A tryptophan, set in a helix among small and oily side chains, is the landmark of this site on an AraC effector-binding domain-containing protein from Hyphomicrobiales. The binder is an 86-residue helical miniprotein. Every structure and binding verdict here comes from computation, not measurement.

Target: MLTLPRIVERQATHYAAVAAEVRIPFGDAIGPRMDAAAGYLDGAGVKDFGPALFKYDVIDMPRLEMQFGFVTPAPVAGNDSVKPGVLPAGKYVTVTYVGPYEDLEQATAVVIGWARLVGVEWDSTGGPDGERFASRFEIYNNGPMDEPDPNKFETEIWIKAKG

Starting binder: SEEEIVDKMVEYLKNKDFDELLDYMEELLEEYGIENKEVINLVKEAKKEKSTDMIIVAIAALFVAYESKGGNIPEKDAQKLVKVAQ

Structure prediction before any mutation:
């Protein structure tokens, strides 16, 4: 299930994440980095972190520069691997996808196709080394640890537009 | 041709012939063998609601699926739909 795509104003949001250069498929890269981010936040006494966040900084398929981590209620100091960041305020295209993760790529393609048709320009810069996004990310409102039915996974897709 | 497909959709949208447009989209799904559940569901929901916003989402889904099978919707033609949708 895919909600109707919307253009909305978003306030700035803080996060803590581990950056990585990965290639599709990147499933094996997720667990260790999410564990490192959660471990840091637990050790730092941050009680209210979440939801989980995958941020796409550069897309040069099949190569990606990504960040794996969690939304935080306030800025954090970080450590050698887990770094603080900000999801910038501004105009975003967003949709919520409800369903199994295997269909998430198709859901994202539909959102991008929709944005193309309605005339949205991404806040991104293209080049020979791929497309760099100011802010493109997924929010995982639940997952396998707290939802046994994959058809009920809720994933938000957010891509910052210019303007 | 892809231009003819787009031009026909543009005419249906201009005239607010939404039932005809959605029937045409279902014909295209069958003609090109598009079996993607999400695309099919979006077309079905657009028929039920007859919402312009949902119709545009359904068209986007159709074009994505068409291009995944090797088709090409030129940007020039896609822009015709953008103008009508506004």
């Amino acid at each position: 299930m895919l909600t109707l795509p919307r253009i909305v104003e978003r306030q700035a949001t803080h996060y803590a994440a581990v950056a990585a250069e990965v290639r599709i498929p990147f499933g094996d890269a997720i667990g260790p980095r999410m564990d490192a981010a959660a471990g840091y936040l637990d050790g730092a006494g941050v009680k209210d972190f979440g939801p989980a966040l995958f941020k796409y900084d550069v897309i040069d398929m099949p190569r990606l520069e990504m960040q794996f981590g969690f939304v935080t209620p306030a800025p954090v100091a970080g450590n050698d691997s887990v770094k603080p960041g900000v999801l910038p305020a501004g105009k975003y295209v967003t949709v919520t996808y409800v369903g199994p993760y295997e269909d998430l790529e198709q859901a994202t393609a539909v959102v991008i196709g929709w944005a193309r048709l309605v005339g949205v320009e991404w806040d991104s810069t293209g080049g020979p080394d791929g497309e760099r996004f100011a802010s493109r990310f997924e929010i995982y409102n639940n997952g396998p640890m707290d939802e046994p039915d994959p058809n009920k996974f809720e994933t938000e897709i957010w891509i910052k537009a210019k303007g | 041709s892809e231009e003819e497909i787009v031009d026909k959709m543009v005419e249906y949208l201009k005239n607010k012939d939404f039932d005809e447009l959605l029937d045409y989209m279902e014909e295209l799904l069958e003609e090109y063998g598009i079996e993607n559940k999400e695309v099919i569901n979006l077309v079905k929901e657009a028929k039920k609601e007859k919402s312009t916003d949902m119709i545009i989402v359904a068209i986007a889904a159709l074009f994505v699926a068409y291009e995944s099978k090797g088709g090409n919707i030129p940007e020039k033609d896609a822009q015709k739909l953008v103008k009508v949708a506004q």

Each mutant is made from, and compared with, the best design so far, the incumbent. Swaps are always in the binder.

## Mutant 1

Problem: I59, in binder helix 4, rests against target L117. Is I59P expected to bind less well?

Solution: Yes, far weaker binding is predicted, and the complex cannot be modelled with confidence. Proline lacks a backbone NH and probably disrupts the helix.

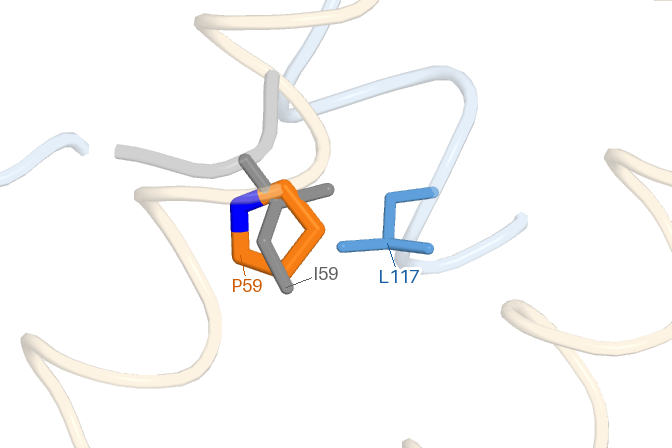
I59P beside target L117, with the old side chain gray, the new one orange and the target blue. Throughout, dashed lines are the polar contacts of just the one model drawn; only those that persist from model to model count as bonds in the text.

## Mutant 2

Problem: Q86, the binder's last residue, grazes target V118. Any predicted binding penalty from Q86R?

Solution: None is predicted, and no bonus either. Arginine finds no lasting partner, suggesting this end contributes little. The incumbent stays.

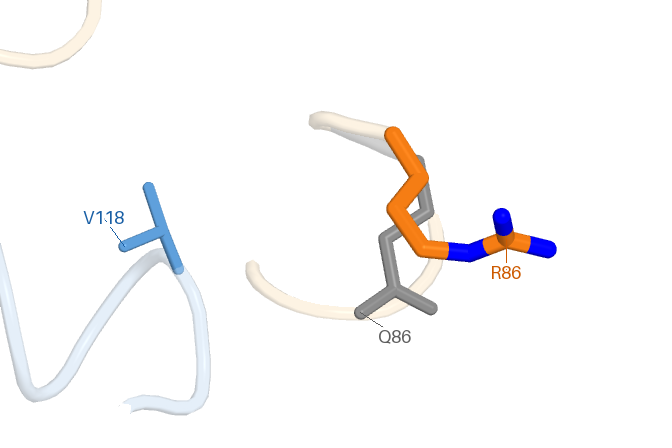
Q86R near target V118.

## Mutant 3

Problem: V57, in helix 4, contacts target P5 and W114. Does V57L gain or lose predicted affinity?

Solution: It gains a great deal of predicted affinity and becomes the incumbent. Leucine keeps those partners and adds target L4. Its longer side chain probably fills this hydrophobic corner better.

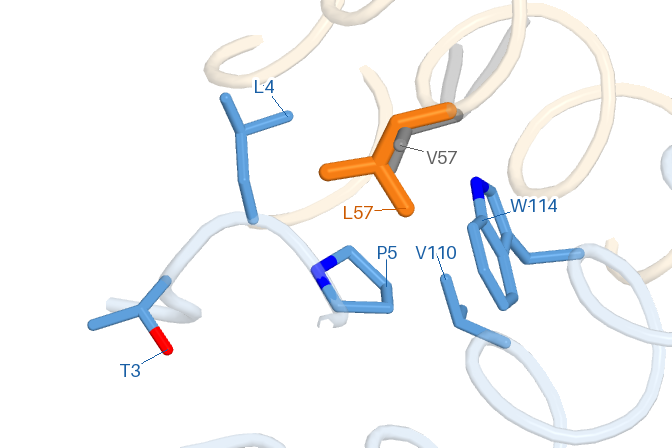
V57L among target L4, P5 and W114.

## Mutant 4

Problem: S68, in helix 4, has no regular partner on the target. Is S68M modelled as a stronger binder, a weaker one, or no change?

Solution: Weaker, in the prediction, so it is dropped. Methionine finds no partner either, leaving the loss unexplained.

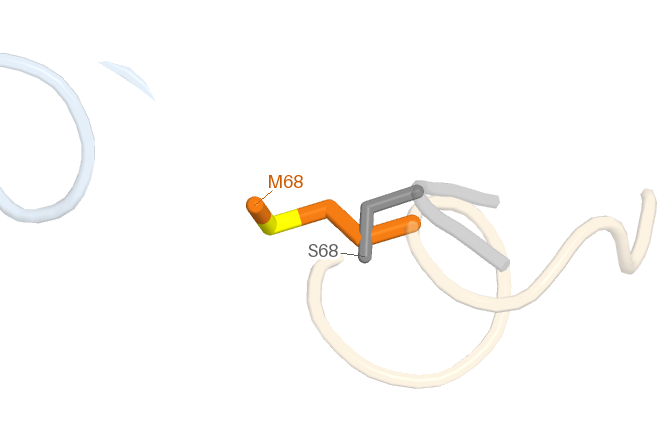
S68M, with no target residue close enough to draw.

## Mutant 5

Problem: The backbone of loop residue I73 hydrogen-bonds to target R116. Should I73L count as a predicted gain in binding?

Solution: No, it is predicted to be neutral and is set aside. The bond survives, as backbone bonds can. Leucine also leans on R116, but binder I56 and F63 lose target L117, perhaps offsetting that.

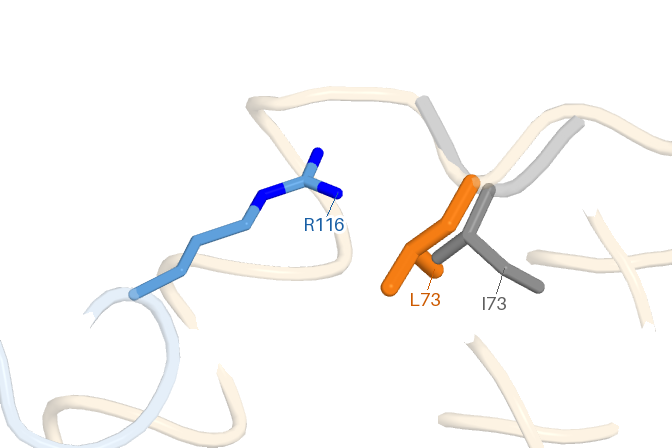
I73L beside target R116.

## Mutant 6

Problem: D53, in helix 4, lies against target L4. D53I: keep or toss?

Solution: Toss; predicted binding worsens sharply. Isoleucine touches target L4 and W114, but binder L57 loses L4 and binder E67 loses its salt bridge to target R116. The branched side chain may crowd a well-fitted corner.

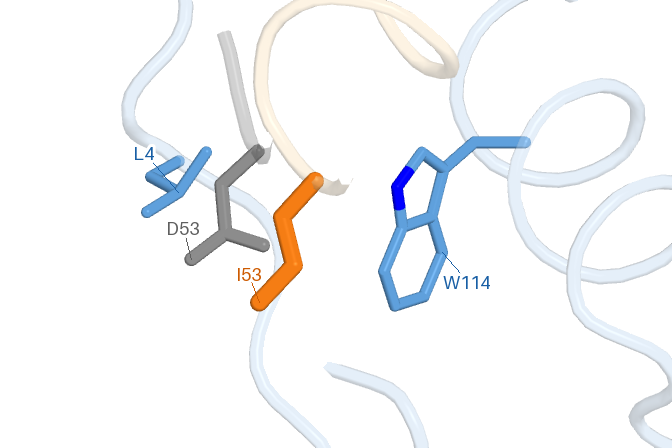
D53I with target L4 and W114.

## Mutant 7

Problem: L57 contacts target L4, P5 and W114, while D19 in helix 2 and G33 in a loop have no stable target partners. Is D19G/G33K/L57V expected to bind less well?

Solution: Yes, much weaker binding is predicted. Valine loses L4, and the bridge from binder E67 to target R116 disappears. Reversing mutant 3 is the likely cause, though the other swaps, still out of contact, may contribute.

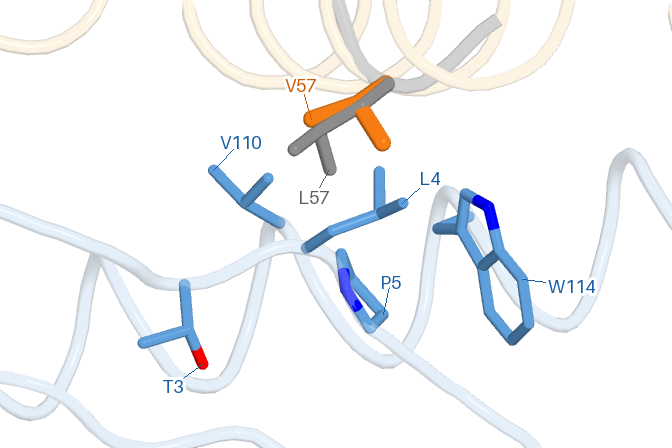
L57V among target L4, P5 and W114.

## Mutant 8

Problem: E38, in helix 3, touches target M1 and hydrogen-bonds to the backbone of target M1 and L2. Any predicted penalty from E38I?

Solution: None; the prediction is a bonus, making this the incumbent. Isoleucine settles instead against target Y97, D103, Q106 and A107, and binder L42 meets target L2. Burying a nonpolar side chain here apparently outweighs the lost hydrogen bonds.

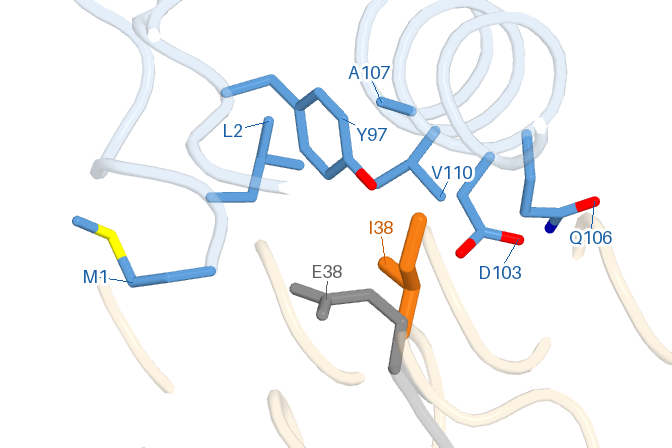
E38I with target M1, L2, Y97, D103, Q106 and A107.

## Mutant 9

Problem: Binder S68 has no regular target partner. With I38 now present, does S68M gain or lose computed affinity?

Solution: Neither; predicted affinity is about level, and the incumbent stands. Methionine now reaches target Q106, which may offset the cost seen in mutant 4. A swap's effect can depend on its background.

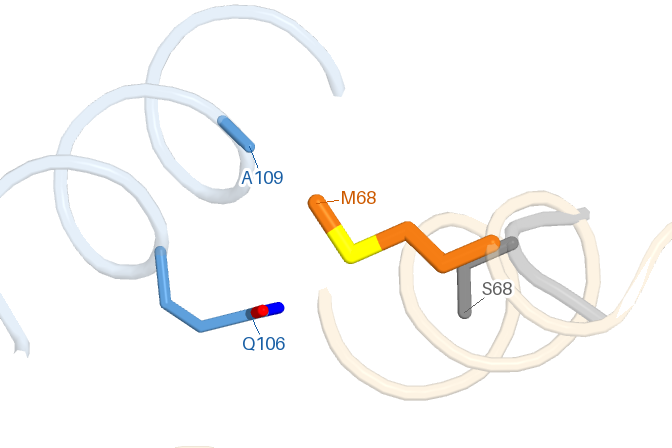
S68M near target Q106 and A109.

## Mutant 10

Problem: N41, in helix 3, brushes target M1; L57 sits against target L4, P5 and W114; E67, in helix 4, pairs with target R116. Is N41V/L57M/E67Y predicted to be stronger, weaker or unchanged?

Solution: It is modelled as weaker and discarded. Methionine adds target L2 and V110, but V41 and Y67 hold nothing. Losing the salt bridge may hurt, although no swap can be blamed individually.

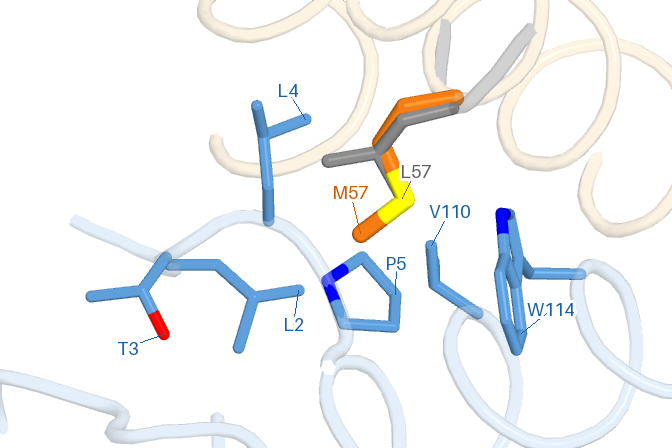
L57M among target L2, L4, P5, V110 and W114.

## Mutant 11

Problem: Binder I38 nestles against target Y97, D103, Q106 and A107. Is I38D a predicted gain-of-binding variant?

Solution: No, it is predicted to lose heavily. Aspartate gives up that packing and puts a negative charge near target D103, which probably repels it.

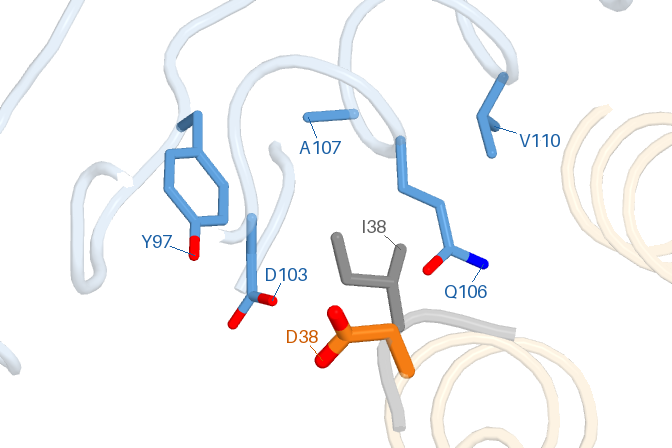
I38D near target Y97, D103, Q106 and A107.

## Mutant 12

Problem: L57 meets target L4, P5 and W114. F63, in helix 4, rests on target L117, which L81, in helix 5, only skims. L57V/F63Y/L81F: keep or toss?

Solution: Toss; computed binding worsens. Both aromatics contact L117, but binder D53 loses target L4. Valine retains leucine's partners this time, though perhaps less snugly. The three effects cannot be separated.

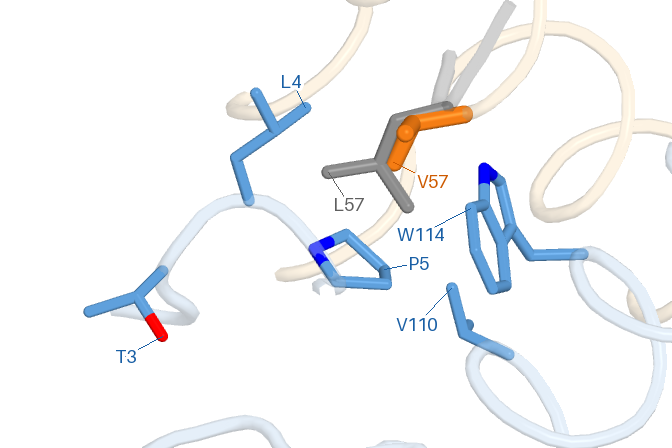
L57V with target L4, P5 and W114.

## Mutant 13

Problem: Loop residue N36 lies against target Q106. Is N36K expected to bind less well?

Solution: No, comparable binding is predicted, so N36 stays. Lysine keeps the contact, suggesting that either polar side chain serves.

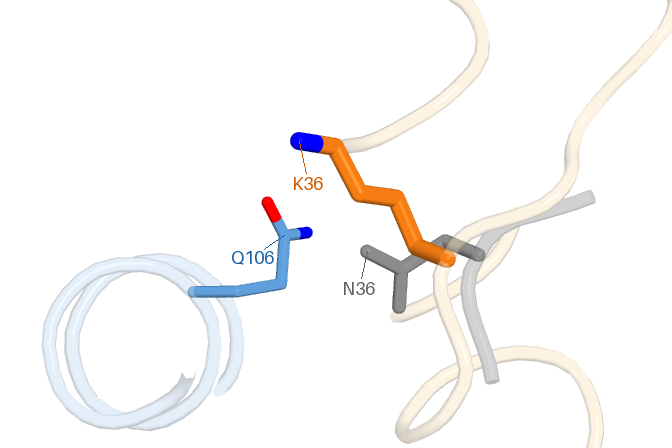
N36K beside target Q106.

## Mutant 14

Problem: E45, in helix 3, and E75 and D77, in helix 5, all lack lasting target contacts. Any predicted penalty from E45R/E75V/D77Y?

Solution: None; binding is predicted to improve, and all three swaps enter the incumbent. R45 hydrogen-bonds to the backbone of target L2, V75 leans on target R116, and binder Q79 reaches target L117. Y77 stays unengaged. New contacts at both ends of the site plausibly help, but the credit belongs to the set.

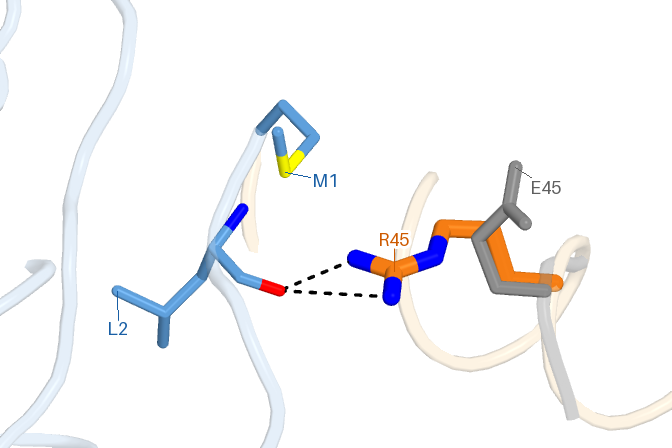
E45R near target M1 and L2.

## Mutant 15

Problem: I38 contacts target D103, Q106 and A107. I56, in helix 4, skims target W114, L117 and V118, while V82, in helix 5, rests on the last two. Does I38E/I56K/V82I gain or lose modelled affinity?

Solution: It loses much of its predicted affinity and is dropped. E38 merely brushes target M1, K56 brings charge near the oily W114 and L117, and I82 keeps valine's partners. Binder V75 and Q79 lose their target contacts. Undoing mutant 8 probably accounts for some of the loss.

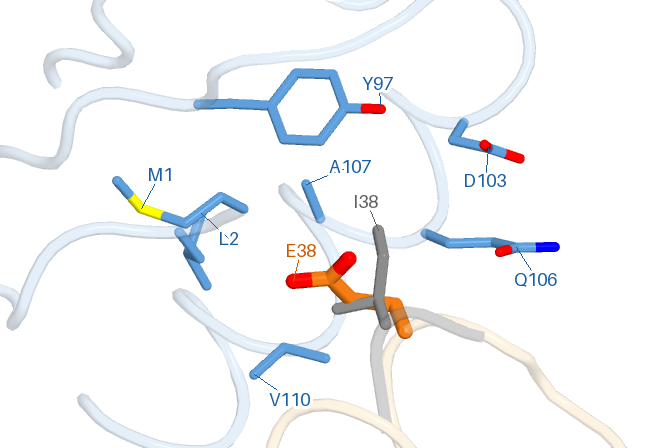
I38E with target M1, D103, Q106 and A107.

## Mutant 16

Problem: Binder I38 sits against target D103, Q106 and A107. Is I38L predicted to be stronger, weaker or unchanged?

Solution: Essentially unchanged in the prediction, so isoleucine stays. Leucine holds Q106 and A107, though it loses D103, as does the salt bridge from binder K37. Similar nonpolar bulk seems sufficient.

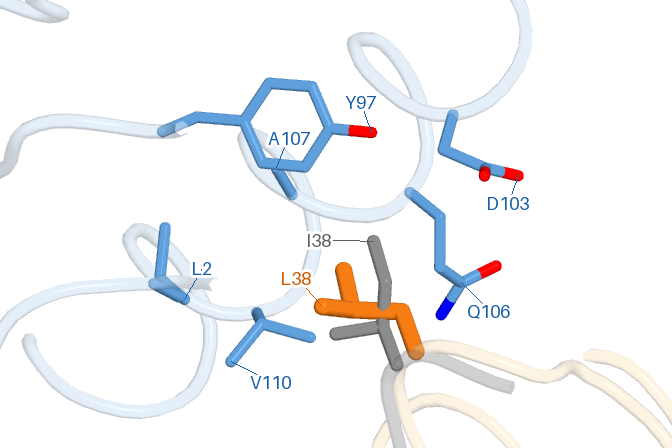
I38L near target D103, Q106 and A107.

## Mutant 17

Problem: I38 contacts target D103, Q106 and A107; I56 grazes target W114, L117 and V118; A78, in helix 5, grazes L117. Should I38V/I56V/A78T count as a predicted gain in binding?

Solution: No, it is predicted to lose binding. V38 no longer reaches A107, and V56 remains peripheral. T78 meets L117, but binder V75 and Q79 disengage. Valine may underfill position 38, or threonine may disturb helix 5.

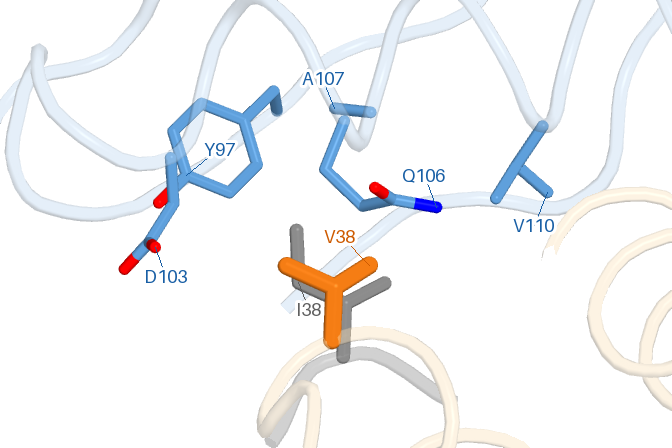
I38V near target D103, Q106 and A107.

## What this target wants

The best design is mutant 14, carrying E38I/E45R/V57L/E75V/D77Y. Its interface is confidently modelled, and it is predicted to bind far better than the start.

Final binder: SEEEIVDKMVEYLKNKDFDELLDYMEELLEEYGIENKIVINLVKRAKKEKSTDMIILAIAALFVAYESKGGNIPVKYAQKLVKVAQ

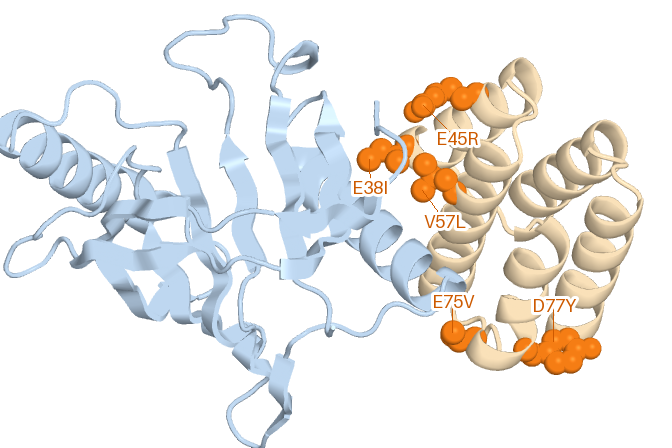
The final complex, target pale blue and binder pale orange, with side chains changed from the start as orange spheres.

The predictions favor two hydrophobic anchors on the binder: leucine at 57, against target L4, P5 and W114, and isoleucine or leucine at 38, against target Q106 and A107. Between them, binder A60, A61 and V64 lay small side chains on target W114, V110 and A109, respectively, while binder V82 covers target L117 and V118.

Around this core, the favored design pairs binder K37 with target D103 and binder E67 with target R116. Binder R45 and Q79 hydrogen-bond to the target backbone, and binder V75 rests on R116, though none of these contributions is tested alone.

The predictions disfavor an acid at binder position 38, valine at 57, isoleucine at 53 and proline at 59. They also caution against simply adding contacts, since a new one can come at the expense of others nearby.